Interviewer: The target is a superoxide dismutase copper/zinc binding domain-containing protein from Clupeocephala: INMKLVSTLGSWFGPGVSTGQIQFYQSVPNGPTNISVSLSNLNAMAGGYHVHILPIKPNSSEPCSAANIRGHYNPLSVNITLSPPPGNGTVDQYEIGDISGKFGLLTGLNQAQELYRDSNLPLTGPHSIVGRSVVIHYSNGFGFLCMHLHRKNGVLNILNFTI

The starting binder is a nanobody: AVQLQASGGGFVQPGGSLRLSCAASGFTFSIRTMGWFRQAPGKEREFVSAIILSRGSTYYADSVKGRFTISRDNSKNTVYLQMNSLRAEDTATYYCAASEFSNHGEQSDYDYWGQGTQVTVSS

This is the structural model for those sequences.
């Protein structure tokens, strides 16, 4: 089965030795997006994580800053003060880019090995996340780790995305 | 495939307690979430509780918070639902469910379903 993939690649910008990737793929055309979260060595530093508007610009001294990659991706202008606590709502009640709102925070974790299904995170069309960035935040909201999102061409072996 | 066997249902007076068990067998290594739903006659199946196996995070429907507790054994192949302070409106068939995804709150989040166990709360 042919599968479209949008993924973080390589090493995360930011301090420490955190590793892993966040991958987004659809198994059925125009179907829900599967989100594979495989992160290690977070050292309990992480809080929320989100898709941000812009890719990481080259040669930035502060790659994960709002100045470099702007804010949370929220193309439908969801009012976040009305969103339920993280993990307690349906995916339509959060910003499109709000992965931790939809599925829960990374607070207190050293590692995360999760697979989510999201009907409200497009990989094509006007609200696509392709070419944007992901930021993993500290608990206080500042950027901790960040990575550019890439579209990968061709057929992918699904076994490469299991934990 | 994964098979789920729910047990522990029965008859109980209002204010009483029951403990449900759900044992998973088969290809359980891919299961990320286990949970409980219930269905009373003439009503839609509704979410009761779930646990994310990798993290131990628990979730509850508002109608059961403070009265029901979901837990798991050390092997992560069996989950339990401790039901305290039972009320007549808790009468239903309780279904154990499992998912290969870490989603938890909706029926469509779950890939596997058990046969159900009857809970009847009456004086």
């Amino acid at each position: 089965i042919n599968m479209k993939l949008v993924s973080t690649l390589g090493s995360w910008f930011g301090p420490g030795v955190s590793t892993g990737q966040i991958q987004f793929y659809q198994s059925v055309p125009n179907g829900p997006t599967n989100i594979s979260v495989s992160l290690s060595n977070l050292n309990a530093m992480a809080g929320g994580y989100h898709v941000h508007i812009l890719p990481i610009k080259p040669n930035s001294s502060e790659p994960c800053s709002a100045a470099n990659i702007r804010g949370h991706y929220n193309p439908l202008s969801v009012n976040i003060t009305l969103s339920p606590p993280p993990g307690n709502g349906t995916v339509d009640q959060y910003e499109i880019g709000d992965i931790s709102g939809k599925f829960g925070l990374l607070t207190g974790l050293n590692q995360a090995q999760e697979l989510y299904r999201d009907s409200n995170l497009p990989l094509t069309g006007p609200h696509s996340i392709v070419g944007r960035s992901v930021v993993i935040h500290y608990s206080n909201g500042f950027g901790f780790l960040c990575m550019h999102l890439h579209r990968k061409n061709g057929v992918l072996n699904i076994l490469n995305f299991t934990i | 495939a994964v098979q789920l066997q729910a047990s522990g249902g029965g008859f109980v007076q209002p204010g009483g307690s029951l403990r449900l068990s759900c044992a998973a067998s088969g290809f359980t290594f891919s299961i990320r979430t286990m949970g409980w739903f219930r269905q009373a006659p003439g009503k839609e199946r509704e979410f009761v509780s779930a646990i994310i196996l990798s993290r131990g995070s628990t979730y509850y429907a508002d109608s059961v918070k403070g009265r029901f507790t979901i837990s798991r054994d050390n092997s992560k192949n069996t989950v339990y639902l401790q039901m305290n302070s039972l009320r007549a409106e808790d009468t239903a068939t309780y279904y154990c469910a499992a998912s290969e995804f870490s989603n938890h709150g909706e029926q469509s989040d779950y890939d596997y379903w058990g046969q159900g166990t009857q809970v009847t709360v009456s004086s």

Where do they meet?

Designer: Mainly along target strand Q113 to R117, with nearby loops around G87 and L105. The nanobody's CDR3 loop supplies most contacts, supported by CDR1 and CDR2. Numbering is sequential along each chain, without an antibody scheme. All structures and outcomes here are computed, so real binding may differ.

Interviewer: The first round is E100D in the binder's CDR3. What happens?

Designer: E100 only grazes target L115. The prediction is level with the baseline, meaning the best design so far. The shorter aspartate also just brushes L115, so probably little is at stake.

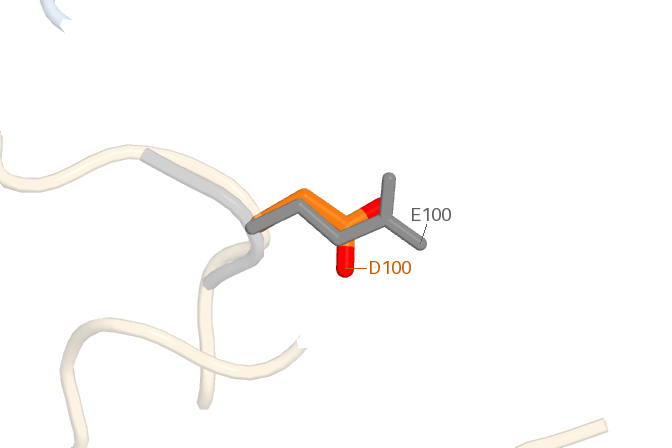
E100D, with the old side chain gray and the new orange; target residues, otherwise blue, are too distant to appear. Throughout, dashed lines are the polar contacts of just the one model drawn; the description keeps to bonds found in a majority of the models.

Interviewer: What about F101Y with E106K?

Designer: F101 rests against target N34, L115, Y116 and R117, while E106 skims target T90. The pair makes no clear predicted difference. Tyrosine keeps the packing and hydrogen-bonds to N34, and lysine settles against T90, yet these additions bring no advantage.

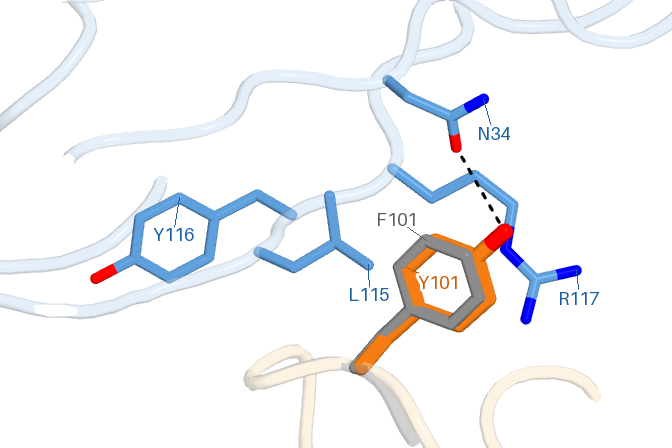
F101Y beside target N34, L115, Y116 and R117.

Interviewer: And E100I?

Designer: This swaps the acid grazing target L115 for a hydrophobic residue, and the prediction is a tie. Isoleucine scarcely reaches L115, so it presumably buries little surface. Binder R32 loses its hydrogen bond to the target's Q113 backbone.

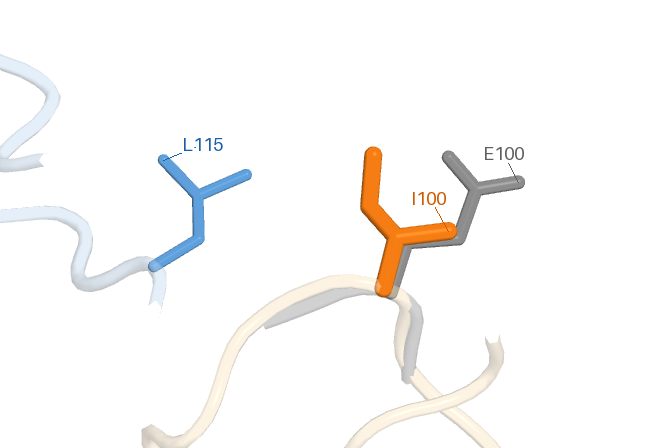
E100I near target L115.

Interviewer: How do R32Y and I52L fare together?

Designer: R32, in CDR1, bonds to that Q113 backbone and leans on target L115; I52, in CDR2, hardly meets target E114. The pair comes out behind in the prediction. Tyrosine finds no lasting contact, leucine stays marginal, and the binder shifts, bringing its S54 against Q113. Either replacement could be responsible.

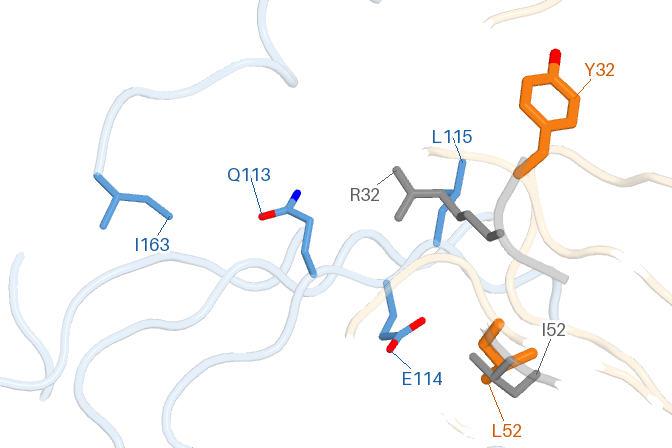
R32Y and I52L with target Q113, E114, L115 and I163.

Interviewer: What do S102R and N103W do in CDR3?

Designer: S102 hydrogen-bonds to target E114, lies against E114 and Y116, and pairs backbone to backbone with L115. N103 contacts target R117 and bonds to its backbone. Together the replacements are predicted to destabilize the complex severely, leaving no reliable binding arrangement. Two bulky side chains may not fit so close to the strand.

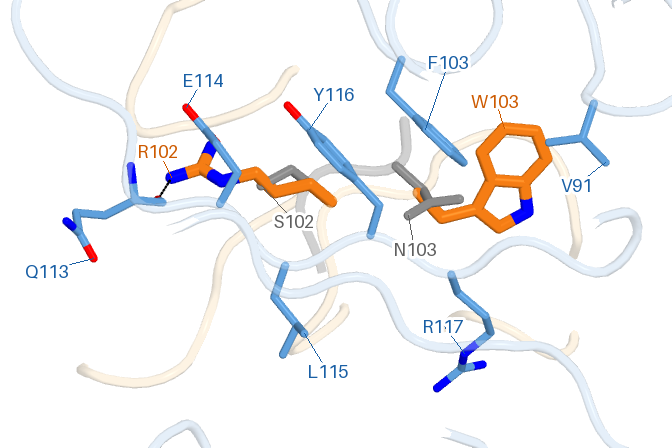
S102R and N103W with target F103 and strand Q113 to R117.

Interviewer: And R32Y alone?

Designer: It replaces the arginine touching target Q113 and L115, and falls behind in the prediction. Tyrosine holds no steady contact, and binder S54 loses its bond to target E114. So R32Y is costly even without I52L.

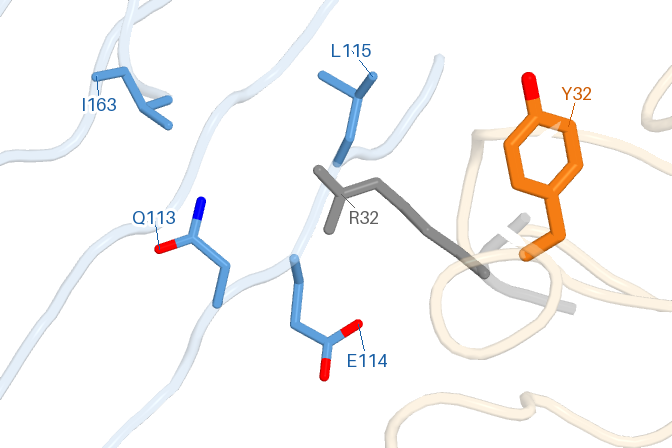
R32Y near target Q113, E114, L115 and I163.

Interviewer: What does E100V do?

Designer: Again the starting point is a glancing contact with target L115, and predicted stability is about unchanged. Valine and binder F29 both meet target F161, while binder R32 loses its bond to target Q113. The gains and loss may cancel.

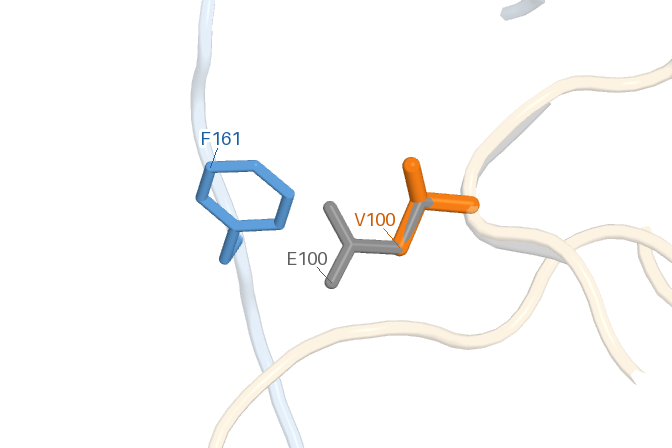
E100V beside target F161.

Interviewer: How about N103E?

Designer: N103 sits against target R117 and bonds to its backbone. The replacement is predicted to destabilize the complex. Glutamate forms a salt bridge with R117, but the backbone bond disappears, as does binder R32's bond to target Q113. Asparagine's side chain can donate a hydrogen bond and charged glutamate's cannot, which may matter more here than pairing charges.

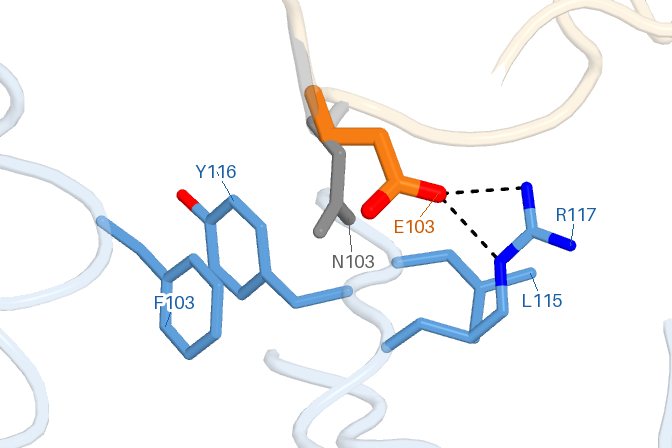
N103E with target F103, L115, Y116 and R117.

Interviewer: And R32G?

Designer: This removes the side chain touching target Q113 and L115. The design holds level in the prediction. Glycine makes no steady contact, but neighbouring binder I31 now covers both residues. Perhaps glycine's flexibility lets the loop compensate in a way tyrosine does not.

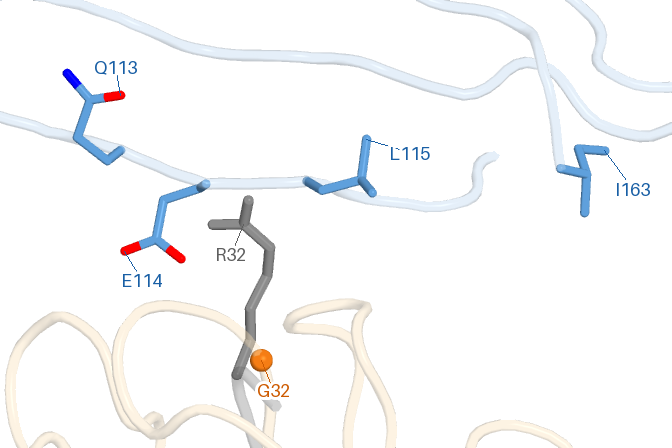
R32G near target Q113, E114, L115 and I163.

Interviewer: What about R32T?

Designer: The same contacts with target Q113 and L115 are at stake, and this design comes out behind in the prediction. Threonine does not engage the target, and binder I31 does not step in, which fits the idea that the loss needs compensating.

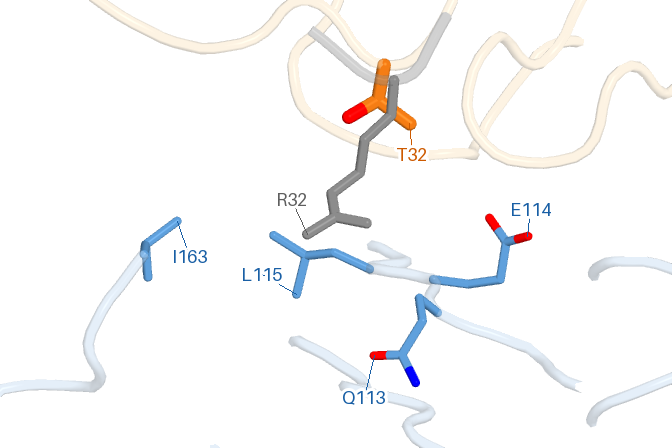
R32T near target Q113, E114, L115 and I163.

Interviewer: How does F101W compare?

Designer: F101 lies across target N34 and L115 to R117. The prediction shows no real change. Tryptophan keeps the same partners, and neighbouring binder residues add contacts without evident benefit. The position seems to accept any of the three aromatic residues.

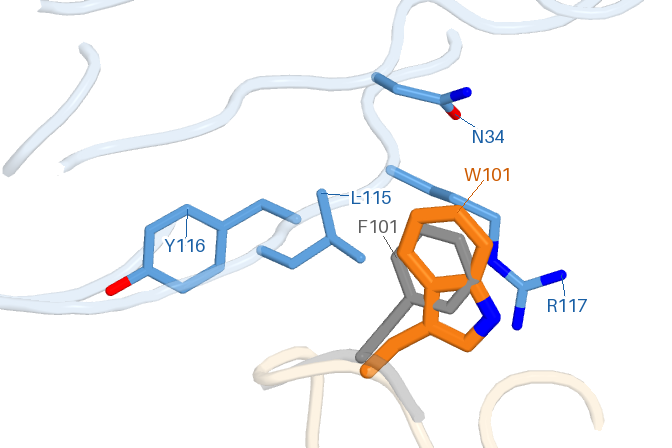
F101W beside target N34, L115, Y116 and R117.

Interviewer: What follows from R55G with H104T?

Designer: Both original residues hydrogen-bond to target backbone, CDR2's R55 at L105 and CDR3's H104 at G87. The pair is predicted to destabilize the complex. Neither new residue keeps a steady contact, so losing these loop attachments is the likely cost, though their shares cannot be separated.

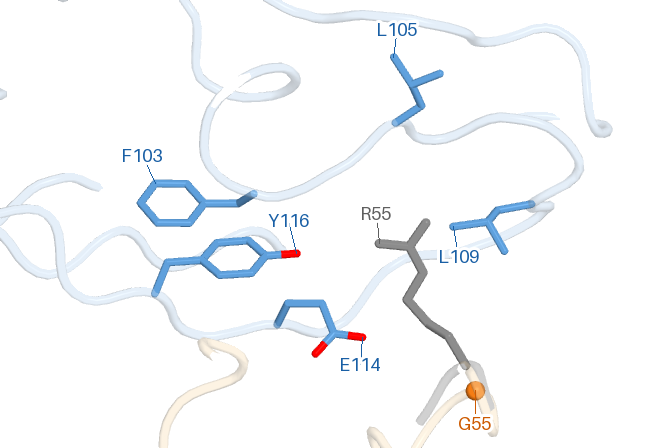
R55G with target F103, L105, L109, E114 and Y116.

Interviewer: And S102N with E106Q?

Designer: S102 engages target E114, L115 and Y116, and E106 skims target T90. This pair comes out ahead in the prediction and replaces the starting design as the baseline. Asparagine keeps the packing and backbone pairing and adds a bond to L115's backbone, although binder positions 102 and 54 stop bonding to E114. Glutamine rests against T90. Either a closer fit to the strand or the loop contact could explain the gain.

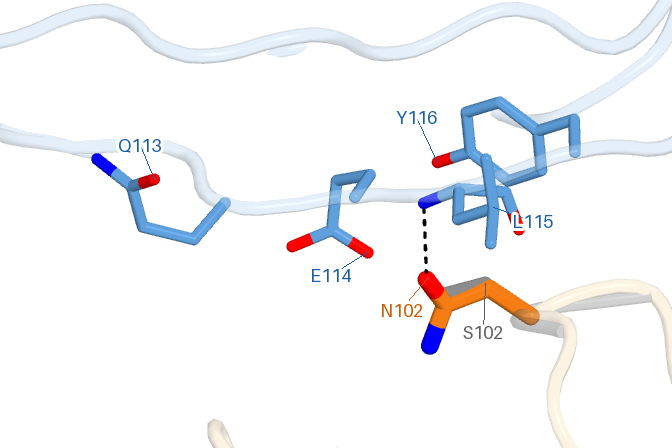
S102N along target Q113, E114, L115 and Y116.

Interviewer: What about G105Y in CDR3?

Designer: G105 has no steady partner on the target. The replacement is predicted to stabilize the complex and is carried forward. Tyrosine lies against target N88, G89 and T90, probably covering loop surface that glycine leaves unused. Elsewhere, binder R55 reaches target L109, binder N102 bonds to target E114, and binder N103 meets target F103, while binder F101 leaves target N34.

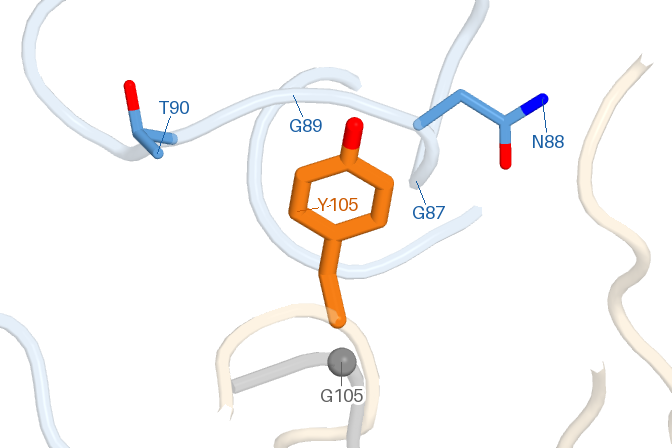
G105Y beside target G87, N88, G89 and T90.

Interviewer: How does R32Y fare on this baseline?

Designer: R32 still touches target Q113 and L115. The design again lands behind in the prediction, with tyrosine unengaged. The CDR3 changes apparently do not remove that cost.

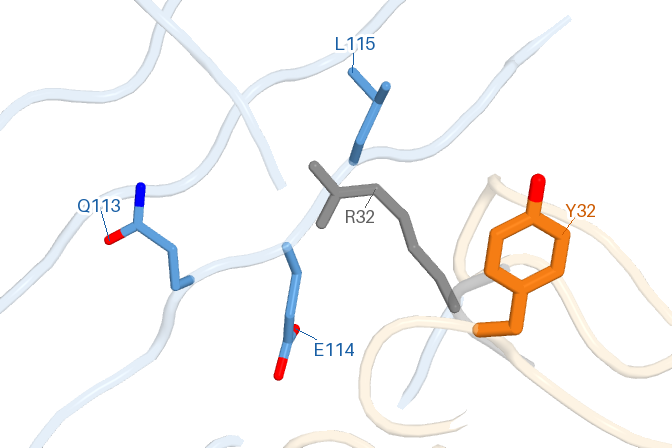
R32Y near target Q113, E114 and L115.

Interviewer: And R55H?

Designer: By now R55 rests on target L109 and forms a salt bridge with target E114. Histidine comes out ahead in the prediction and joins the baseline. It keeps the L109 contact and hydrogen-bonds to E114, while binder Y59 gains contact with target G104. The more compact side chain may let CDR2 sit closer.

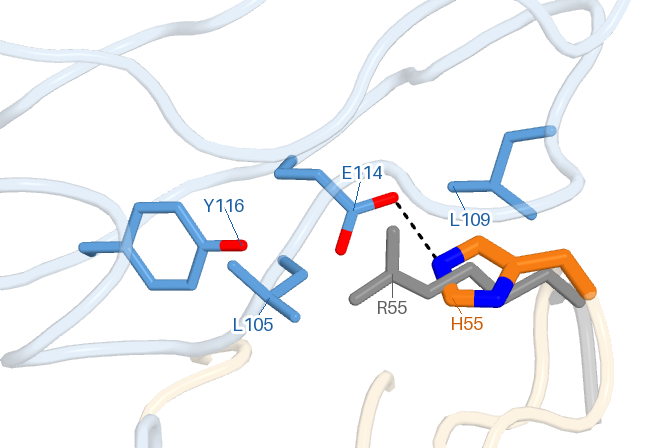
R55H with target L105, L109, E114 and Y116.

Interviewer: What do N102R and H104Y do?

Designer: N102 bonds to target E114 and L115 and touches Y116; H104 contacts and bonds to target G87. The design falls far behind in the prediction, and the binder cannot be placed with confidence. Arginine at 102 appears in both rounds that end this way, suggesting crowding at the strand, but it is never tested alone.

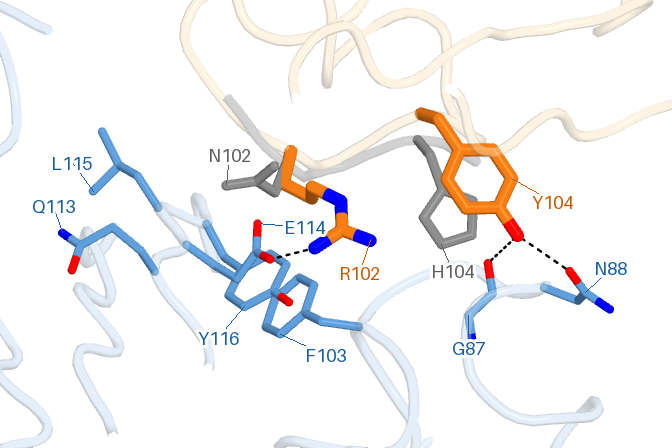
N102R and H104Y with target G87, N88, F103 and Q113 to Y116.

Interviewer: And R32G with N102S?

Designer: R32 contacts target Q113 and L115, and N102 holds target E114 to Y116. The pair is predicted to destabilize the complex. Glycine has no steady contact and serine lacks the extra bond to L115's backbone, although binder I31 meets target Q113 and F161, and binder S54 regains target E114. Since R32G alone is neutral on the earlier baseline, N102S is the likelier cause, but this round does not isolate it.

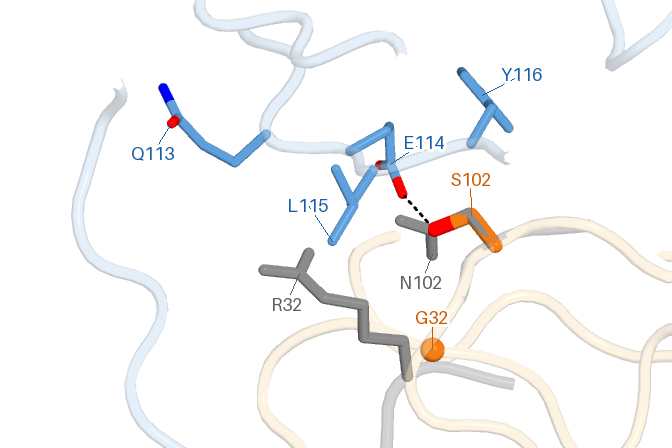
N102S and R32G along target Q113, E114, L115 and Y116.

Interviewer: Which design is best overall?

Designer: The one carrying R55H, S102N, G105Y and E106Q, which comes out far ahead of the start in the prediction, with a confidently modelled interface: AVQLQASGGGFVQPGGSLRLSCAASGFTFSIRTMGWFRQAPGKEREFVSAIILSHGSTYYADSVKGRFTISRDNSKNTVYLQMNSLRAEDTATYYCAASEFNNHYQQSDYDYWGQGTQVTVSS

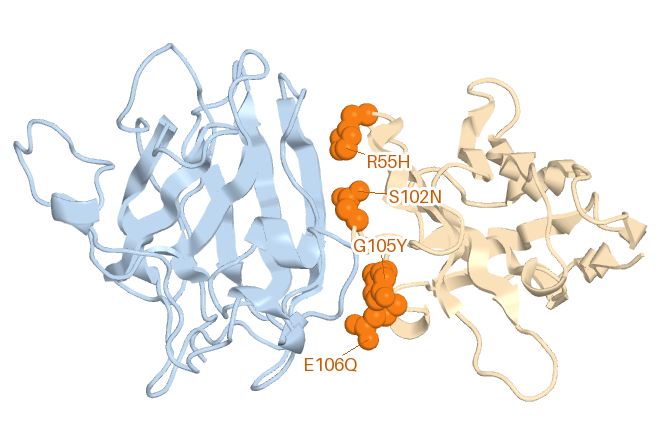
The final complex, with the target pale blue, the binder pale orange and the changed side chains as orange spheres.

Interviewer: What does this target want from a binder?

Designer: The predictions favor a CDR3 fitted closely to target strand E114 to R117: an aromatic residue at binder position 101, then asparagines at 102 and 103 bonding to the target's backbone. For target loop G87 to T90, they favor tyrosine at binder position 105, flanked by H104 and Q106, whose individual contributions are untested. In CDR2, histidine at 55 suits target L109 and E114. In CDR1, R32 serves target Q113 and L115, with glycine tolerated on the starting design. Binder position 100 seems to matter little.

They disfavor tyrosine or threonine at binder position 32, glutamate at 103, trimming 55 and 104 together, and arginine at 102 combined with a bulky aromatic replacement nearby. Here, backbone hydrogen bonds and close packing appear to count for more than salt bridges.